The target was a DNA-binding protein from Cryobacterium, or possibly one domain of it: MSNAEHGTDNDAGGSSTSPGTNEAGSTGTGGTQTGGTEAIVPVPHAAGQSSEQRARKAEQESRLQLLRSKAAVARSEVDAMAAMRLDPETLEDLLINATPSEAARLRKSEHAISERVAEARARADAAEAEYEQAVLDEFDEAER

We started from this 70-residue minibinder: MDEEFIEHLMELIEIIKRIKKRLKEKEEDDDDDDDDEERKRRRRIRKLSEWIPNVEEFDEFLELFRKEFR

This is the structural model for those sequences.
């Protein structure tokens, strides 16, 4: 019976894995009882610890979500700002055809734009590094 | 994105539009002497149109840009 290898390509030996064995897990309802025994036994001595653990976990997840979102927004800003820069060849062509007043304004504005892009890039790099460090810190806490 | 960045970008675009208009008017009046150097220069300036949209599309783009990165 359990040697029906044609019926189970993964196992080659039968129903030893998730479909048949984890019937309760697959249904997902067997462990979520709100019956009286579960409510009575664990709560009195671990209530403060369990509540503290849930609050800490929720805070950690919220922090990770914020850091990830901050990094994504910062990187999107860099991409948008960098797209507005003139390439050097184009800037040179404009300067050749500019009056001295126009050339001075072009140089000033392009320099300011380039500085703003560099600042945005640094912020995005820092935000990404902060997120990555927070992920590593979470792994370190889990190993303890 | 801050407003100084947008202001510098608008300044840049205004100057580029002036230069493109001047070169376009010069091209129409001055075709008798089209050397290789001048043709290459005109071609490079013409490519600037790929960088700058027209005024209406650009204003709309700036508003979306400001809203998204406020």
């Amino acid at each position: 019976m359990s040697n029906a290898e044609h019926g189970t390509d993964n196992d080659a030996g039968g129903s030893s894995t998730s479909p048949g064995t984890n019937e309760a897990g697959s249904t997902g309802t067997g462990g979520t009882q709100t019956g009286g025994t579960e409510a009575i036994v664990p709560v009195p001595h671990a209530a403060g610890q369990s509540s503290e653990q849930r609050a800490r976990k929720a805070e950690q997840e919220s922090r990770l979500q914020l850091l990830r979102s901050k990094a994504a927004v910062a990187r999107s800003e860099v991409d948008a700002m960098a797209a507005m820069r003139l390439d050097p060849e184009t800037l040179e062509d404009l300067l050749i055809n500019a009056t001295p007043s126009e050339a001075a304004r072009l140089r000033k504005s392009e320099h300011a734009i380039s500085e703003r892009v560099a600042e945005a890039r640094a912020r995005a790099d820092a935000a990404e590094a902060e997120y990555e460090q927070a992920v590593l810190d979470e792994f370190d806490e889990a190993e303890r | 994105m801050d407003e100084e960045f947008i202001e510098h970008l608008m300044e840049l675009i205004e100057i580029i539009k002036r230069i493109k208009k001047r070169l376009k008017e010069k091209e129409e009046d001055d075709d008798d002497d089209d050397d290789d150097e001048e043709r290459k220069r005109r071609r490079r300036i013409r490519k600037l149109s790929e960088w700058i949209p027209n005024v209406e599309e650009f204003d709309e783009f700036l508003e979306l840009f400001r809203k998204e990165f406020r």

The structures and binding effects we will look at were all computed, and none was measured.

Let's begin with the site, a largely helical stretch of the target. Its hydrophobic residues included M81, M84, L86, L94, L106 and I113, with charged ones such as D93, E102, R105 and R116 around them. The binder's first helix laid F5, L9, L12, I15, I16 and I19 against this surface, while its E4, E11 and R22 formed salt bridges. From the second helix, R44 paired with the target's D93, L48 rested on T90 and L94, and W51 on L86.

Each mutant was built from, and compared with, the best design up to that point, which I'll call the parent sequence.

## Mutant 1: V55A and F65M

The binder with V55A and F65M was a comparable hit to the parent sequence in the prediction. Both positions lay in the second helix, and neither had kept a steady hold on the target. A55 still had none, and M65 only grazed the target's M84. These smaller side chains apparently had little interface to disturb, and the parent was kept.

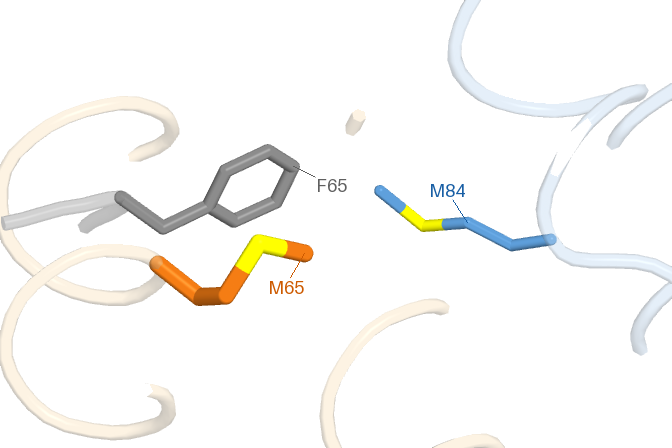
F65M near the target's M84, with the old binder laid onto the new pose; the old side chain is gray, the new one orange and target residues blue. Throughout, dashed lines are the polar contacts of just the one model drawn; the description keeps to bonds found in a majority of the models.

## Mutant 2: K47R

Predicted engagement of the target by the K47R variant persisted essentially unchanged. The binder's K47, in the second helix, had no lasting partner, whereas arginine formed a salt bridge with the target's E89. Exposed charges are already well solvated by water, which may be why pairing them earned so little. The substitution was not adopted.

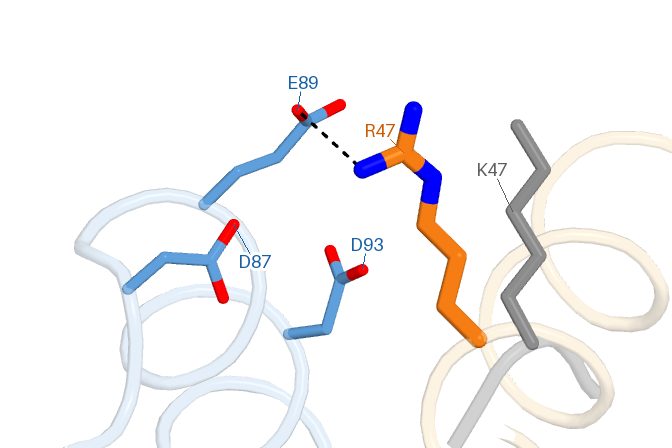
K47R beside the target's D87, E89 and D93.

## Mutant 3: L23V and L48I

Introduced into the binder, L23V and L48I gave a predicted affinity that was conserved. Position 23, in the first helix, lay against the target's N97 before and after. Isoleucine at 48 covered T90 and L94 as leucine had. Both spots seemed to tolerate a differently branched aliphatic side chain, and the parent stayed in place.

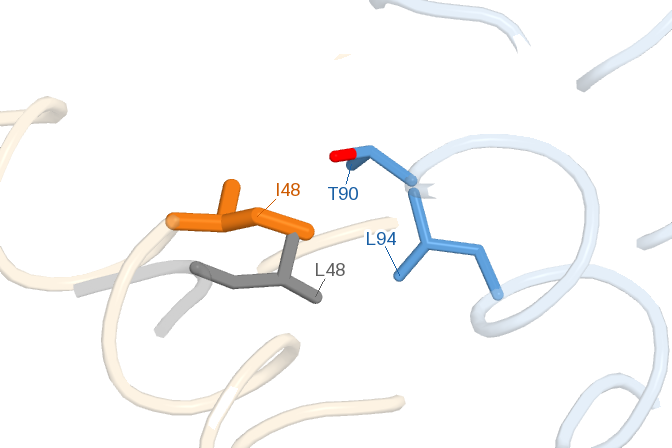
L48I against the target's T90 and L94.

## Mutant 4: L23V

On its own, L23V was a neutral change for modelled binding. Valine again reached the target's N97, so leucine's extra carbon appeared dispensable there. This also made it unlikely that the previous pair had hidden a gain behind a loss. We stayed with the parent.

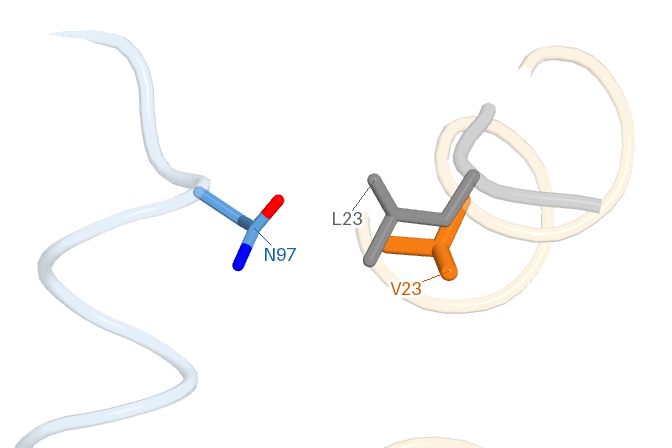
L23V next to the target's N97.

## Mutant 5: I19D

I19D left the design a far weaker predicted binder. In the first helix, I19 had sat against the target's L94 and A98; with aspartate, no reliable bound arrangement emerged. The likely reason is that a carboxylate would have to shed its water to occupy a nonpolar spot, with no positive partner in return. The mutant was discarded.

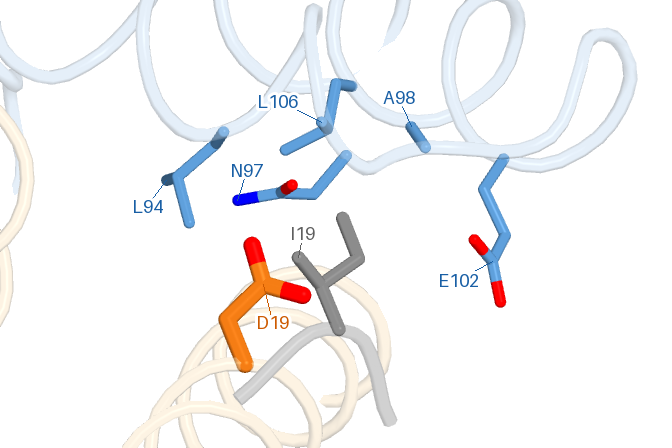
I19D with the target's L94, N97, A98, E102 and L106.

## Mutant 6: E11D and I15V

The binder with E11D and I15V was predicted to be about as good a hit as the parent sequence. Each substitution removed a carbon from a side chain of the first helix. D11 retained the salt bridge to the target's R105, and V15 still lay against E102, R105 and L106. With those partners preserved, the shortening seemed tolerable in this setting, but it was not carried forward.

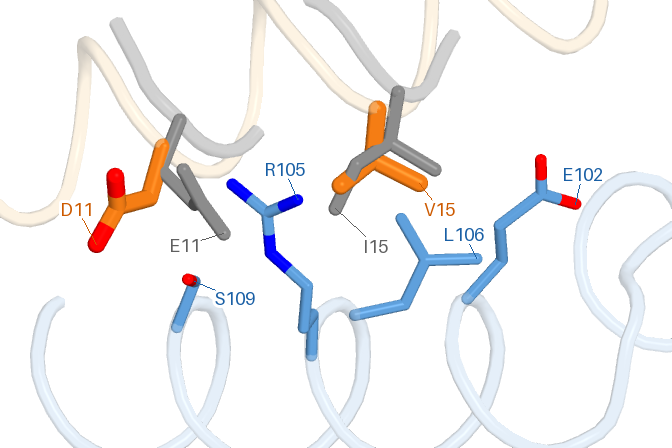
I15V and E11D facing the target's E102, R105, L106 and S109.

## Mutant 7: H8T, E11Y, I16F and L23N

Modelled engagement of the target by the H8T, E11Y, I16F and L23N variant waned sharply. All four lay in the first helix. In the parent, H8 had touched the target's A112 and I113, E11 had paired with R105, I16 had covered L86 and L94, and L23 had met N97.

The mutant could not be placed on the target with any confidence. Losing the charge at 11 or forcing a ring in at 16 could each have hurt, but we cannot single out a culprit. The parent was retained.

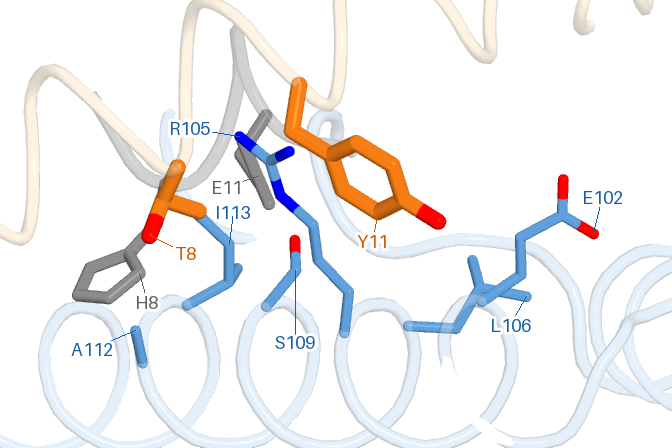
E11Y and H8T with the target's E102, R105, L106, S109, A112 and I113.

## Mutant 8: E4T and R22H

Introduced together, E4T and R22H gave a computed affinity that was largely conserved. At opposite ends of the first helix, E4 had paired with the target's R116, while R22 had paired with E102 and hydrogen-bonded to the backbone of N97. Neither replacement held a steady contact, and the binder's L48 also left the target's T90.

However, the binder's R18 moved from an unfavorable approach to the target's R105 into a salt bridge with E102, and H8 gained a hydrogen bond to the target's S109. These adjustments may have offset the losses. The parent remained as it was.

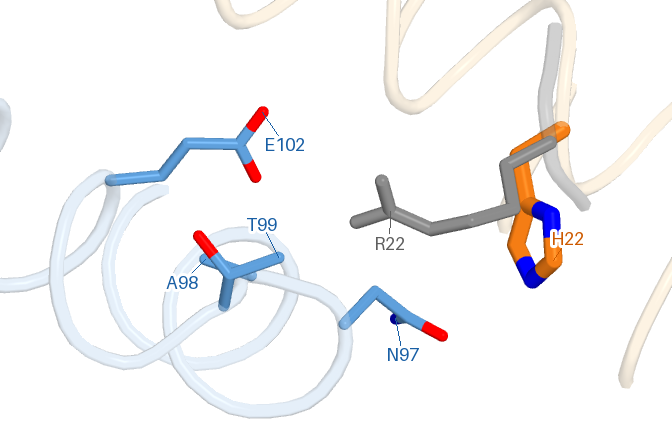
R22H near the target's N97, A98, T99 and E102.

## Mutant 9: I19S and W51Y

Introduced into this binder, I19S and W51Y were a setback for predicted binding. Serine only brushed the target's L94 and N97, where isoleucine had rested on L94 and A98. Tyrosine gave up tryptophan's contact with L86 and scarcely reached A83 and M84.

The binder's L12, I15 and L23 also lost contact with the target's L106, E102 and N97, respectively, although H8 again bonded to S109. Reduced hydrophobic coverage is a reasonable explanation, but either substitution could have been responsible. Neither was kept.

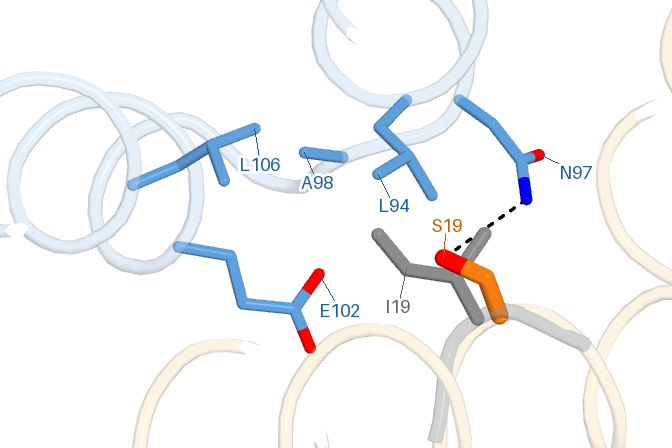
I19S among the target's L94, N97, A98, E102 and L106.

## Mutant 10: E11L, L48Y, W51I and F69N

E11L, L48Y, W51I and F69N left the design a much weaker binder in the model. The first removed the charge that had paired with the target's R105. The others reshaped the second helix, where L48 had met the target's T90 and L94, W51 had met L86, and F69 had met E77 and A80. No dependable complex was predicted, so the contacts could not tell us which change mattered most. This mutant was set aside.

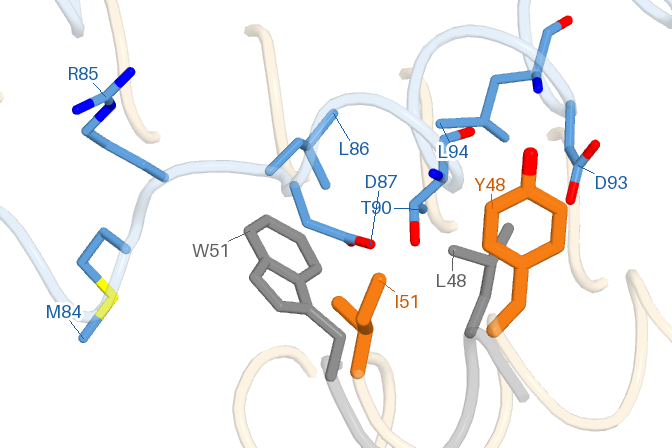
L48Y and W51I near the target's M84, L86, T90 and L94, with the variant laid onto the earlier design's pose.

## Mutant 11: M1S, I16S, K47R and F65M

The binder with M1S, I16S, K47R and F65M was a stronger predicted hit than the parent sequence. At the binder's N-terminus, M1 had contacted the target's E77 and M81; serine instead skimmed R116, E119 and R123. S16 kept only a light touch on L94, where isoleucine had covered both L86 and L94. R47 lay along E89 and formed salt bridges to E89 and D93, while M65 had no steady partner.

Elsewhere, the binder's H8 bonded to the target's S109 and F58 settled on M84, while F5 left M84 and L48 left T90. Perhaps the binder had found a better seating. K47R alone had been neutral, as had the pair containing F65M, so we cannot credit any one substitution. All four went into the new parent sequence.

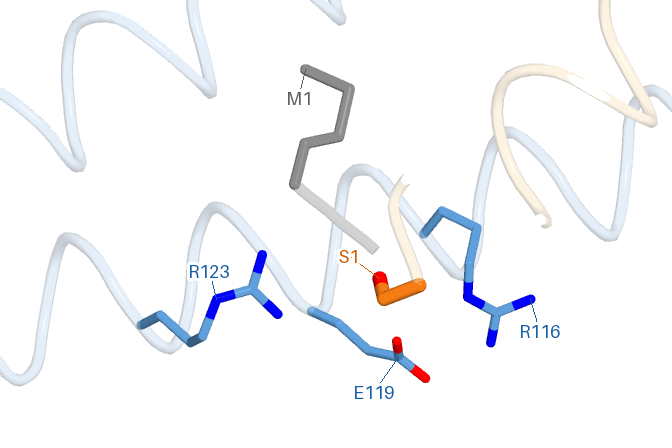
M1S near the target's R116, E119 and R123, with the old binder laid onto the new pose.

## Mutant 12: H8Y, I19W, L48M and N54F

Predicted engagement of the target by the H8Y, I19W, L48M and N54F variant waned. The binder adopted a different pose. Y8 lost histidine's contacts with the target's S109, A112 and I113, and W19 lost isoleucine's with L94, N97 and A98. In the second helix, M48 stayed on L94, and F54 pressed against M84, which asparagine had hardly reached.

The larger rings may not have fitted beneath the first helix, though the combination leaves that uncertain. We kept the parent.

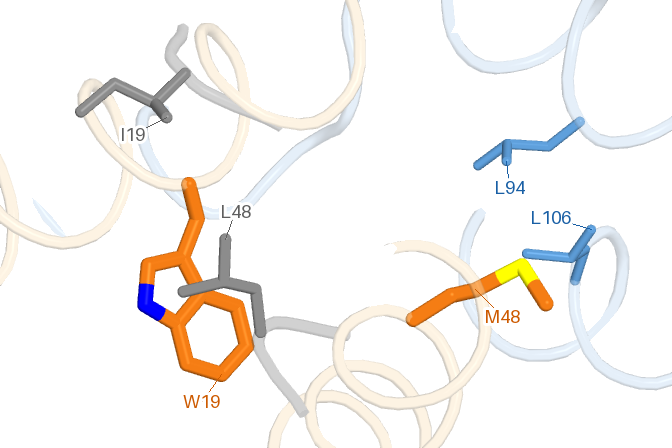
I19W and L48M near the target's L94 and L106, with the old binder laid onto the new pose.

## Mutant 13: E11D

Introduced into the binder alone, E11D gave a predicted affinity that was compromised. Aspartate kept the salt bridge to the target's R105 but lost glutamate's contact with S109, and the binder's H8 lost its hydrogen bond to that same serine.

Recall that E11D had been tolerated alongside I15V, when the parent had neither of those S109 contacts to lose. Glutamate's length may therefore have mattered once the helix was seated against S109. E11 was retained.

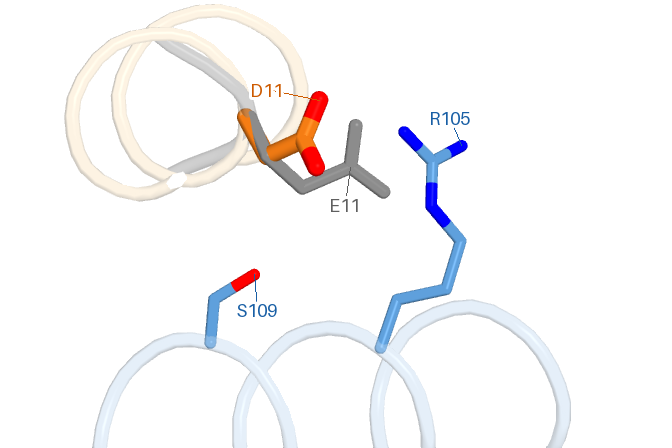
E11D beside the target's R105 and S109.

## Mutant 14: I19V

Introduced into this binder, I19V was a neutral change for computed binding. Valine stayed on the target's L94 and N97 but let go of A98, while the binder's V55 picked up M84. Unlike aspartate, serine or tryptophan, valine is both compact and nonpolar, which probably let it stand in for isoleucine. The parent did not change.

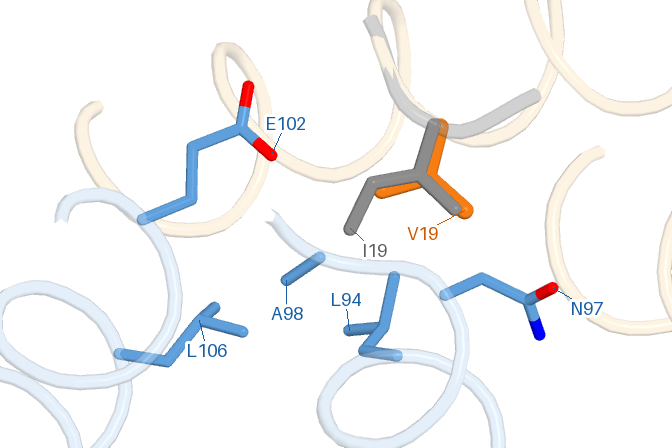
I19V facing the target's L94, N97, A98, E102 and L106.

## Mutant 15: I19V and R44A

I19V and R44A left the design a stronger predicted binder. This time V19 preserved the contacts with the target's L94, N97 and A98. Alanine at 44 lay against D93, as arginine had, and the binder's L48 regained the target's T90.

Since I19V alone had been neutral, the comparison points to R44A, at least in valine's company. In this parent, R47 supplied the salt bridge to the target's D93 and R44 no longer did. Trimming a redundant positive side chain to a helix-favoring alanine may have let the second helix sit more snugly. Both substitutions were carried forward.

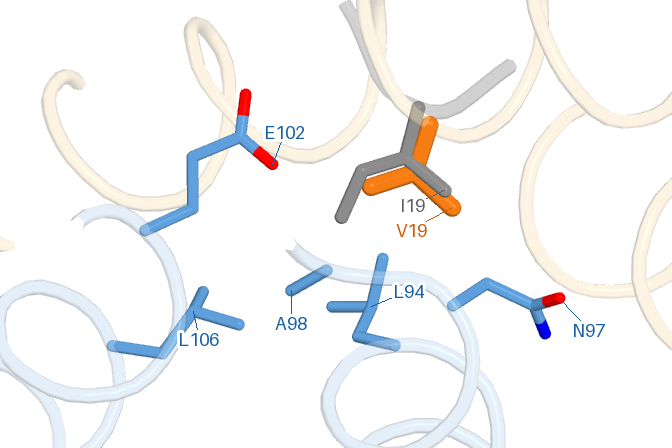
I19V in this mutant, with the target's L94, N97, A98, E102 and L106.

## Mutant 16: N54L

The binder with N54L was predicted to be a stronger hit than the parent sequence. Asparagine, in the second helix, had only skirted the target's A83 and M84, whereas leucine packed against M84. A nonpolar side chain that also suits a helix plausibly made a better partner for methionine. Phenylalanine had reached M84 too, but its effect could not be separated from the other changes in mutant 12. N54L was adopted.

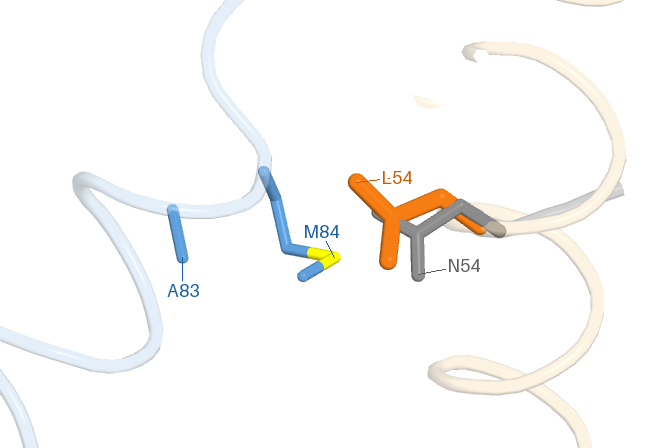
N54L beside the target's A83 and M84.

## The resulting design

Mutant 16 was the best design overall, carrying M1S, I16S, I19V, R44A, K47R, N54L and F65M. Its interface was modelled with confidence, and its predicted binding was far better than that of the starting design.

Here is its sequence: SDEEFIEHLMELIEISKRVKKRLKEKEEDDDDDDDDEERKRRRAIRRLSEWIPLVEEFDEFLELMRKEFR

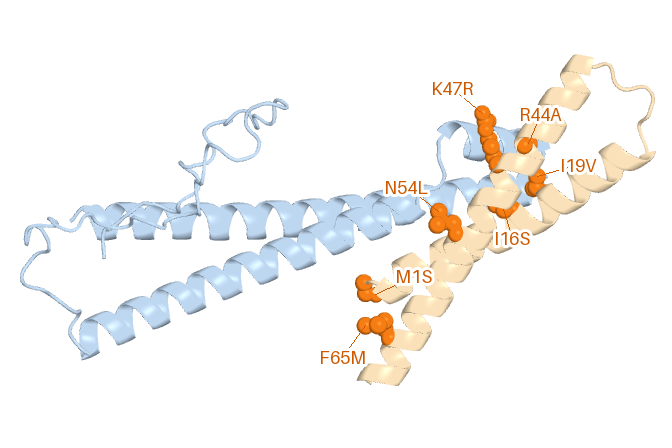
The whole final complex, with the target pale blue, the binder pale orange and the side chains that differ from the start shown as orange spheres.

So what does this target want? The predictions favored hydrophobic coverage from both helices. On the first, F5, L9, L12 and I15 covered the target's M81, M84, L106 and I113, although most of those positions were never varied. Position 19 favored isoleucine or valine against L94 and N97. On the second helix, leucine or isoleucine at 48 suited the target's T90 and L94, W51 covered L86, and L54 joined F58 on M84.

Around that core, the favored design used H8 and a full-length glutamate at 11 to meet the target's S109 and R105. It placed R47 by the target's E89 and D93, with a small alanine at 44, and it accommodated serine at 16. Adding or removing peripheral salt bridges did not by itself guarantee a change in predicted binding.

Most clearly, the predictions argued against a negative charge at 19, and against shortening E11 once it touched the target's S109. With less certainty, since the substitutions came in groups, they disfavored serine at 19, bulky rings at 8, 16, 19 or 48, removing the charge at 11, and replacing W51.